# Mutating a minibinder against a LysR domain-containing regulator

The target is a LysR domain-containing putative transcriptional regulator from Enterobacteriaceae.

Target sequence: MINSNRPIINLDLELLRTFVAVADRKTFSAAAETICRTQSAVSQQMQRLEQLVGKELFIRHGCNKLLTEYGFQLLRYARKILDFNDEACQTLIFNHCTSLGIAQKIVSCKSTKLSPW

Starting minibinder sequence: SFFSAINSGAESTILTAVIYALLGIADEETILRDLERTFDELIRRAQRERRRPGISGRRRRMLRLMIRKLRNVKRLALPTIRQLYAILAAENQ

The predicted pose of the binder on its target:
Amino acid sequence: MINSNRPIINLDLELLRTFVAVADRKTFSAAAETICRTQSAVSQQMQRLEQLVGKELFIRHGCNKLLTEYGFQLLRYARKILDFNDEACQTLIFNHCTSLGIAQKIVSCKSTKLSPW
Amino acid sequence: SFFSAINSGAESTILTAVIYALLGIADEETILRDLERTFDELIRRAQRERRRPGISGRRRRMLRLMIRKLRNVKRLALPTIRQLYAILAAENQ
Repeated sequence: MINSNRPIINLDLELLRTFVAVADRKTFSAAAETICRTQSAVSQQMQRLEQLVGKELFIRHGCNKLLTEYGFQLLRYARKILDFNDEACQTLIFNHCTSLGIAQKIVSCKSTKLSPW
Repeated sequence: SFFSAINSGAESTILTAVIYALLGIADEETILRDLERTFDELIRRAQRERRRPGISGRRRRMLRLMIRKLRNVKRLALPTIRQLYAILAAENQ
């Protein structure tokens, strides 16, 4: 574990995309192939993600990475957040802060009971 | 670049707040305080850059527009996150 005063890496959409790829492909190597990254980069990103959320998201089961309960919870949200982002990009929404748009969309969906958020 | 770093910081702090709320990692008061503090720091960094000696007129104007944008995003983000916590609290009843 890095033991320095380095800036804390905050969550970003790239980190969430890597996480979803690992959950889908079951190994860091297969996920790396899917997103055109090295296995080492994927491993490093998943360590950073677990540090950011303060919980283990994966456990080893044989050669595969299985999700913990917290990992499953994050996966459900990550998929929806990435879908919102992809939808916004397709409609060319340029509010200059995509994360604000995502937050507003989530609030709107929960308030109108659209889909099981 | 300076602009890219500021924009990335604003994006990341809001996304982090959303995820922390959804996962129940931090309470509303902590998240809103951290969000406000982070945006105020981003604004201060832009203000400091805008006042640097020798800055071009164009760069100074770009930073003024960025500061205005950051203030507007902050003004909208705080009530949005507050609304998210209210909805999540109601769901736990």

All structures and binding outcomes described here are computed predictions, not measurements.

## Candidate 1: p.Leu84Ile and p.Ile87Val

The binder mutations p.Leu84Ile and p.Ile87Val, both in helix 3, together rank far worse than the starting design, which remains the incumbent. Originally, Leu84 rests against target Val107, and Ile87 against target Val107 and Lys110. The mutant cannot be placed reliably on the target. Both replacements are still hydrophobic, but one moves a branch toward the backbone and the other removes a carbon. Either could spoil the fit.

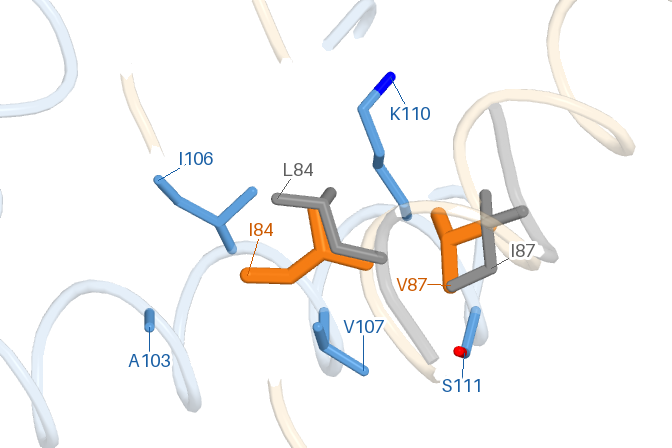
Binder mutations p.Leu84Ile and p.Ile87Val are overlaid on the earlier pose, with old side chains gray, new ones orange, and target residues including Val107 and Lys110 blue. Dashes in these pictures mark polar contacts in a single prediction; only those that persist from model to model count as bonds in the text.

## Candidate 2: p.Leu22Arg

With p.Leu22Arg in helix 1, the binder ranks far lower than the incumbent. Leu22 lies against the target's aromatic Tyr77 and Trp117, whereas the arginine version has no dependable binding arrangement. A likely reason is the cost of drawing a long, charged side chain out of water into a site that accommodates leucine.

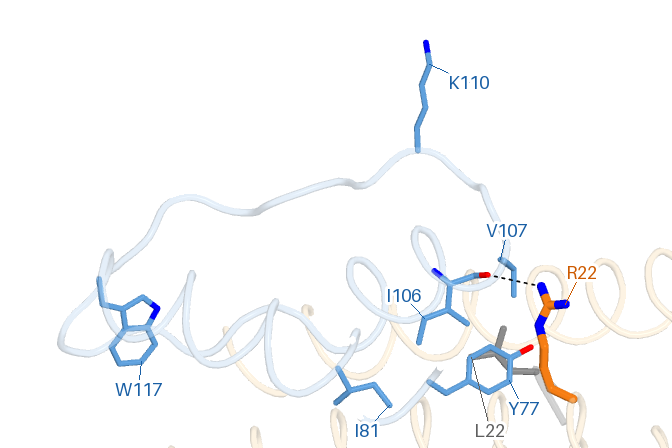
Binder mutation p.Leu22Arg is shown with target Tyr77, Ile106 and Trp117.

## Candidate 3: p.Val18Trp

The helix 1 mutation p.Val18Trp is expected to hurt greatly. In the incumbent, Val18 meets target Ala103. Where the mutant would sit is uncertain, but small side chains in contact suggest closely spaced helices, with too little room for tryptophan's double ring.

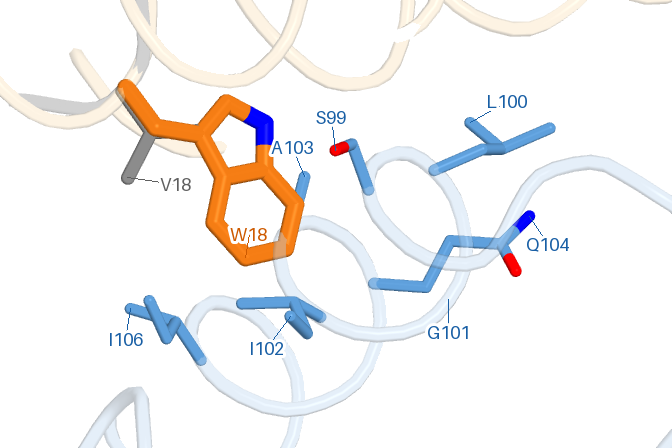
Binder mutation p.Val18Trp is superimposed on the earlier pose near target Leu100, Ala103 and Ile106.

## Candidate 4: p.Thr16Ser and p.Val73Ser

Combining p.Thr16Ser in helix 1 with p.Val73Ser in helix 3 gives a binder that ranks better. It becomes the incumbent, and both mutations are carried forward.

Binder Ser16 lacks threonine's methyl group but still touches target Leu11 and hydrogen-bonds to its backbone. Binder position 73 trades contact with target Cys97 for a glancing approach to Leu100. Elsewhere, binder Ile25 gains contact with target Tyr70, while binder Leu15 loses target Leu16. Binder Glu11 also gives up its contact with target Cys97 and its hydrogen bond to the Thr98 backbone. These shifts do not readily explain the gain, and neither serine can be credited alone.

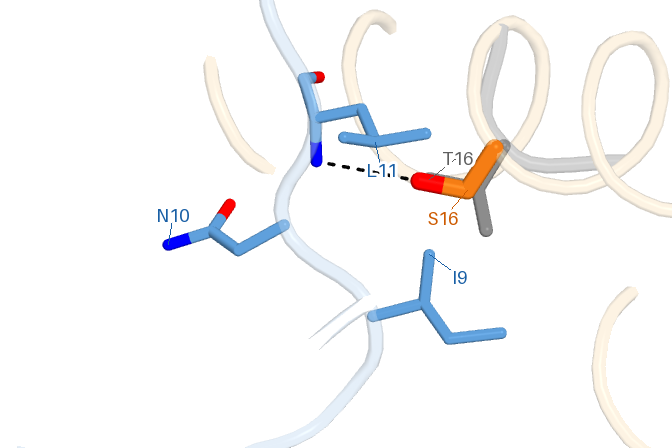
Binder mutation p.Thr16Ser appears beside target Ile9, Asn10 and Leu11.

## Candidate 5: p.Glu11Gln

Introducing p.Glu11Gln into helix 1 makes the binder inferior by the score. Glu11 leans on target Thr98 and hydrogen-bonds with Ser99. Gln11 keeps those bonds, but its packing shifts to target Ser99. Because the two side chains are similar in size, the loss may reflect the missing negative charge or the missing contact with target Thr98.

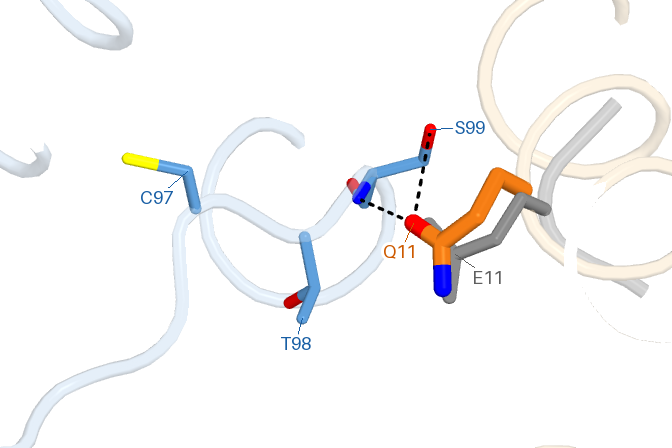
Binder mutation p.Glu11Gln is drawn with target Cys97, Thr98 and Ser99.

## Candidate 6: p.Glu11Arg and p.Ile87Met

The pair p.Glu11Arg and p.Ile87Met ranks far worse than the incumbent. Binder Arg11 contacts target His96 instead of Thr98, and only its backbone still bonds to Ser99. In helix 3, Met87 keeps target Lys110 but exchanges Val107 for Ile106 and Ser111.

Nearby, binder Glu91 loses its salt bridge to target Lys110, bonding instead to Ser111 and the Thr112 backbone. Among other shifts, binder Ile25 parts from target Tyr70. The new contacts apparently fail to repay the lost ones, although the blame cannot be divided between the mutations.

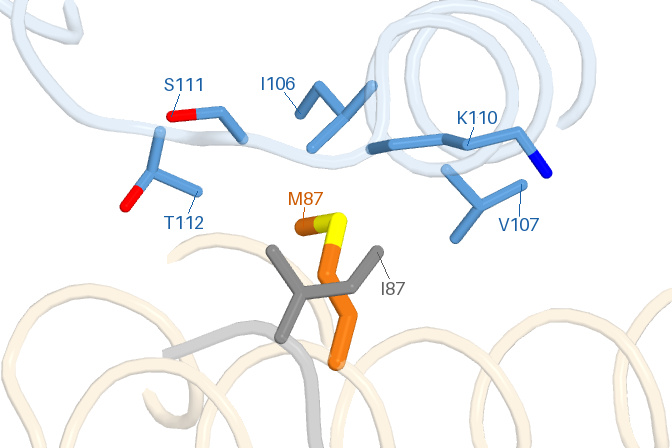
Binder mutation p.Ile87Met is shown among target Ile106, Val107, Lys110 and Ser111.

## Candidate 7: p.Ser16Asp and p.Arg45Asn

Together, p.Ser16Asp and p.Arg45Asn are expected to hurt severely. In the incumbent, Ser16 hydrogen-bonds to the backbone of target Leu11, and Arg45 in helix 2 touches target Ile2. No trustworthy complex emerges for the mutant. Charged aspartate cannot donate a hydrogen bond as serine's hydroxyl can, so it may suit this loop poorly, but shortening residue 45 could also contribute.

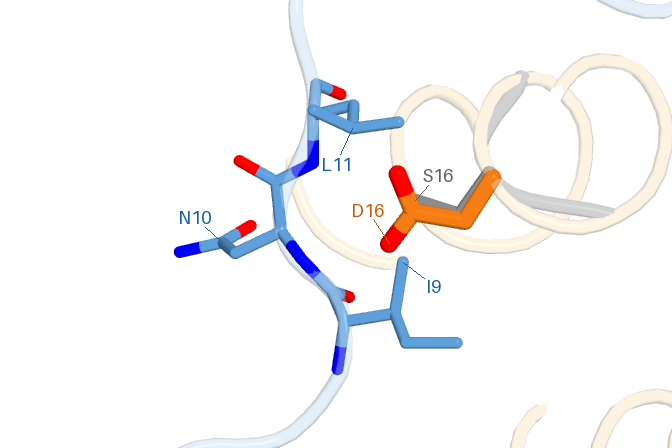
Binder mutation p.Ser16Asp is laid over the earlier pose beside target Ile9, Asn10 and Leu11.

## Candidate 8: p.Leu22Asp and p.Ile25Pro

A binder carrying p.Leu22Asp and p.Ile25Pro ranks much lower. The incumbent's Leu22 sits against target Tyr77 and Ile106, while its Ile25, in the loop after helix 1, meets target Val53, Lys55 and Tyr70. The mutant's placement is too uncertain to read contacts from. Aspartate would bring charge to a largely nonpolar patch, and proline could reshape the loop by restricting its backbone.

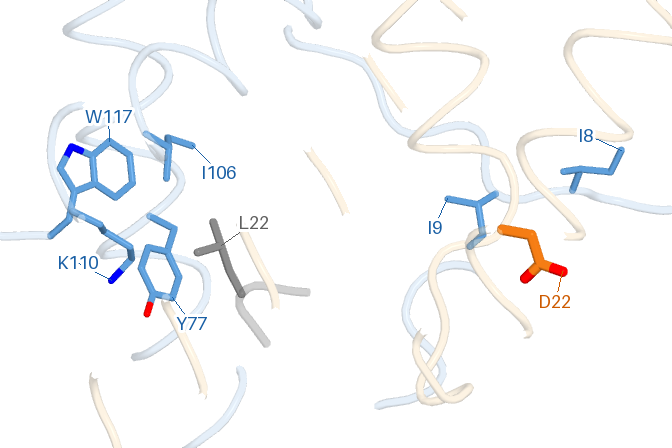
Binder mutation p.Leu22Asp is overlaid on the earlier pose with target Tyr77, Ile106 and Trp117.

## Candidate 9: p.Ala77Gly and p.Gln83Asn

The helix 3 mutations p.Ala77Gly and p.Gln83Asn rank worse as a pair. Binder residue 77 only grazes target Leu100 in either form, but the shorter Asn83 loses most of glutamine's contact with target Val107. Binder Ser12 also swaps contact with target Asn10 for a hydrogen bond to the Ile9 backbone. Reduced reach at position 83 and glycine's tendency to destabilize helices are both plausible causes.

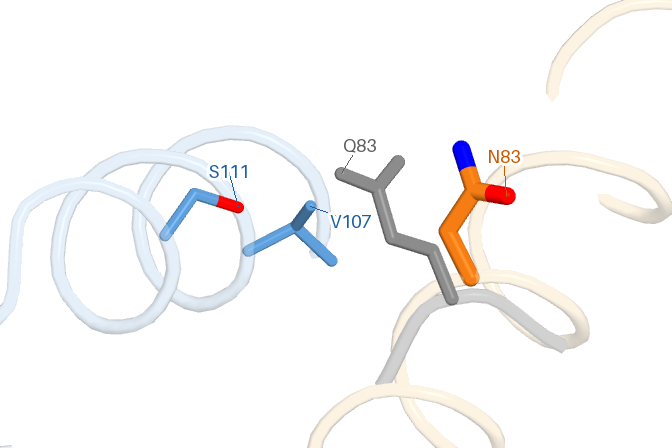
Binder mutation p.Gln83Asn appears with target Val107 and Ser111.

## Candidate 10: p.Leu76Gln

With p.Leu76Gln in helix 3, the binder ranks about the same, so the incumbent stays. Gln76 preserves leucine's contact with target Leu100 and adds a hydrogen bond to target Gln104, while binder Ser12 loses touch with target Asn10. An added hydrogen bond need not be a net gain, since polar groups give up bonds with water to form it.

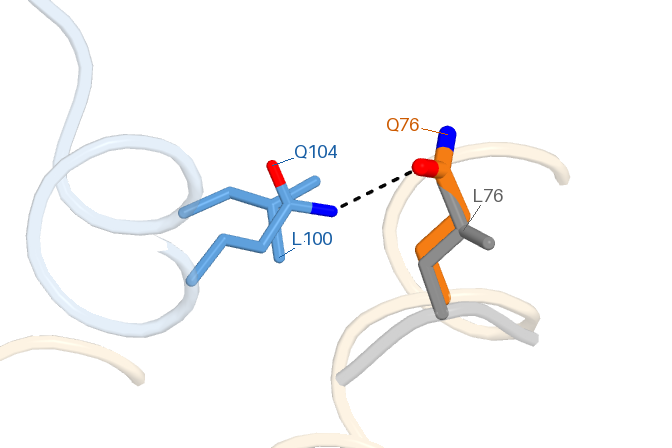
Binder mutation p.Leu76Gln is drawn beside target Leu100 and Gln104.

## Candidate 11: p.Ile14Trp and p.Leu22Met

The helix 1 combination of p.Ile14Trp and p.Leu22Met is far inferior by the score. Beforehand, Ile14 fits against target Ser99 and Leu100, and Leu22 against target Tyr77 and Ile106. Afterward, the prediction settles on no reliable arrangement. Hydrophobic character alone appears insufficient: tryptophan may crowd its site, or flexible methionine may fit less well than leucine.

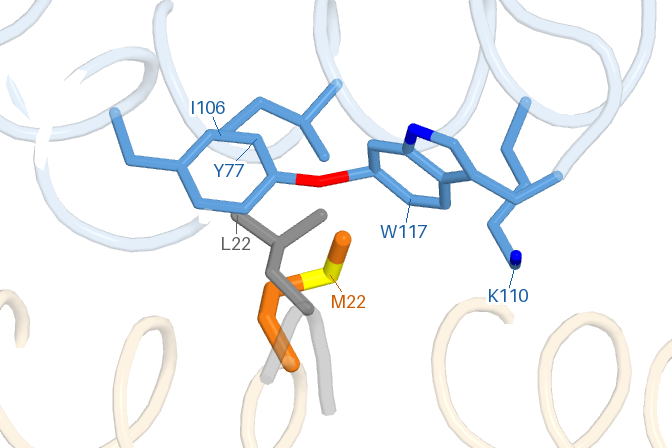
Binder mutation p.Leu22Met is shown near target Tyr77, Ile106, Lys110 and Trp117.

## Candidate 12: p.Leu23Ile

On its own, p.Leu23Ile in helix 1 ranks far lower than the incumbent. Binder Leu23 nestles against target Gln73 and Leu74, while the mutant has no well-defined position. Leucine and isoleucine have identical formulas, which points to shape. Branching next to the backbone may spoil the packing or suit the helix less well.

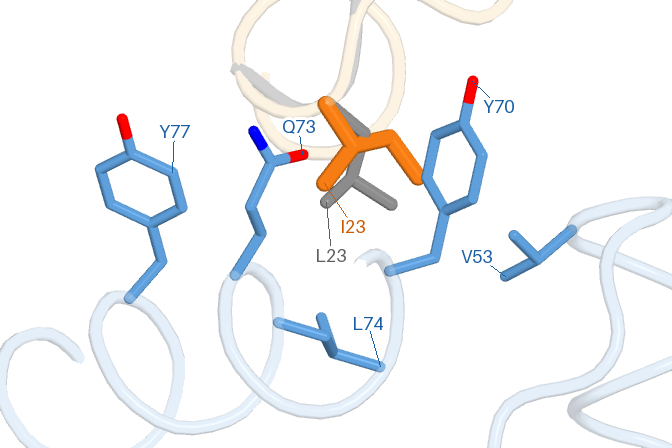
Binder mutation p.Leu23Ile is superimposed on the earlier pose among target Tyr70, Gln73, Leu74 and Tyr77.

## Candidate 13: p.Tyr20Phe

The helix 1 mutation p.Tyr20Phe ranks higher and joins the two serines in a new incumbent. Binder Tyr20 hydrogen-bonds to the backbone of target Leu52, whereas Phe20, lacking the hydroxyl, makes nonpolar contact with that residue. Binder Ser16 also loses its hydrogen bond to target Leu11. An improvement despite these lost bonds suggests that a plain aromatic ring suits this spot, perhaps because no hydroxyl has to shed its water.

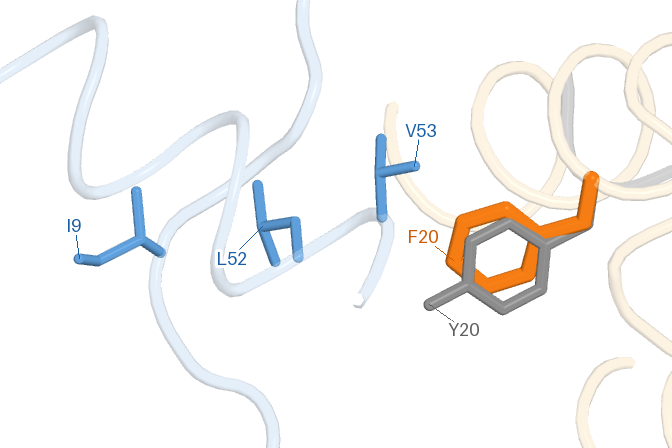
Binder mutation p.Tyr20Phe appears with target Ile9, Leu52 and Val53.

## Candidate 14: p.Ile14Val and p.Ile25Asp

Adding p.Ile14Val and p.Ile25Asp is expected to hurt greatly. The binder's smaller Val14 keeps target Ser99 but no longer reaches Leu100. Its Asp25 touches and hydrogen-bonds to target Tyr70 but loses Val53 and Lys55. Meanwhile, binder Phe20 shifts from target Leu52 to Val53, and binder Leu15 and Ile19 gain target Ile81. Lost nonpolar packing at one or both mutated sites probably outweighs these gains.

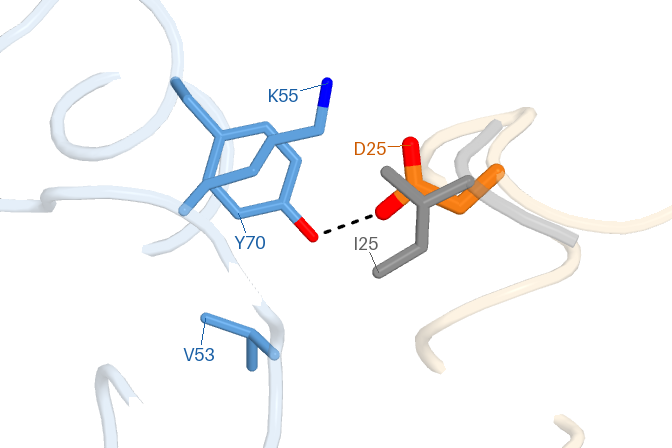
Binder mutation p.Ile25Asp is drawn with target Val53, Lys55 and Tyr70.

## Candidate 15: p.Ser16Ala and p.Leu84Thr

The candidate with p.Ser16Ala and p.Leu84Thr ranks much worse. In the incumbent, Ser16 only brushes target Leu11, while Leu84 lies against target Val107. The mutant cannot be positioned with confidence. Shorter, polar threonine is a reasonable suspect, since candidate 1 also puts a branch near the backbone at position 84, but neither candidate isolates that change.

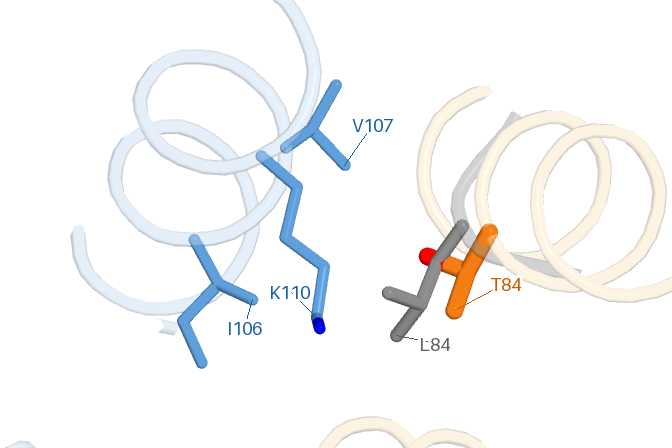
Binder mutation p.Leu84Thr is laid over the earlier pose near target Ile106, Val107 and Lys110.

## Candidate 16: p.Phe20Ala and p.Arg45Ala

Pairing p.Phe20Ala with p.Arg45Ala leaves the binder far inferior by the score. The incumbent's Phe20 contacts target Leu52, its Arg45 has no consistent target partner, and the mutant's binding mode is unresolved. Removal of the ring is the more direct explanation, although arginine might matter to the binder's own fold.

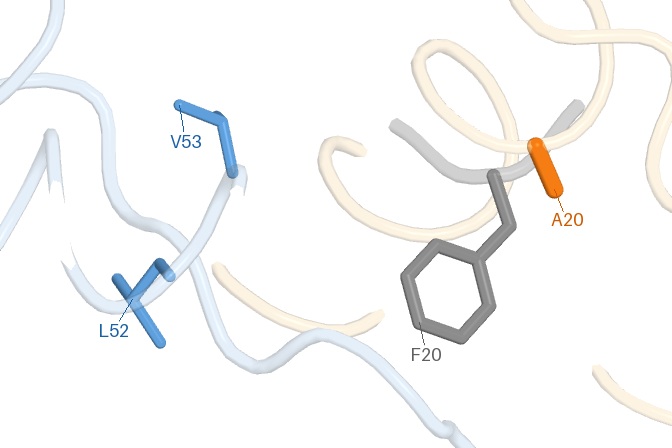
Binder mutation p.Phe20Ala is overlaid on the earlier pose beside target Leu52 and Val53.

## The final design

Candidate 13 is the best overall, carrying p.Thr16Ser, p.Tyr20Phe and p.Val73Ser. It ranks far better than the starting design, and its interface is predicted with confidence.

Final sequence: SFFSAINSGAESTILSAVIFALLGIADEETILRDLERTFDELIRRAQRERRRPGISGRRRRMLRLMIRKLRNSKRLALPTIRQLYAILAAENQ

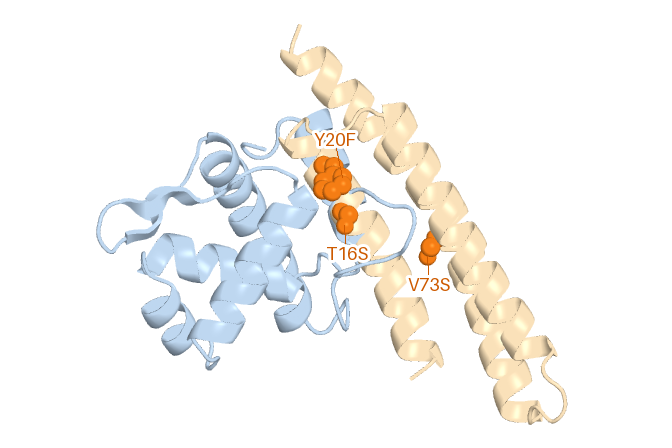
The whole final complex shows the target in pale blue and the binder in pale orange, with side chains that differ from the start as orange spheres.

## What this target wants from a binder

The predictions favor a closely fitted, mostly hydrophobic face built from binder helices 1 and 3. On helix 1, Ile14 meets target Leu100, compact Val18 meets target Ala103, and Leu22 and Leu23 cover the target helix spanning Gln73 to Tyr77. Binder Leu15 and Ile19 contact target Leu11, though neither is varied. Phenylalanine is favored at binder position 20, against target Leu52, and isoleucine at loop position 25, against target Val53 and Tyr70.

On helix 3, the favored design keeps Gln83, Leu84 and Ile87 around target Val107, with Thr80 against target Ala103 and Gln104. Binder position 76 accepts either leucine or glutamine. Polar contacts complete the interface: glutamate is preferred at binder position 11, beside target Ser99, and binder Glu91 pairs with target Lys110. Serines at binder positions 16 and 73 are favored as a pair.

The predictions disfavor charge at binder position 22, tryptophan's bulk at 18 and altered branching at 23. With less certainty, because the mutations come in pairs, they also disfavor aspartate at 16 or 25, resizing residue 14, removing the ring at 20 and shortening the side chains around target Val107. Overall, they reward well-matched side-chain shape more consistently than additional hydrogen bonds.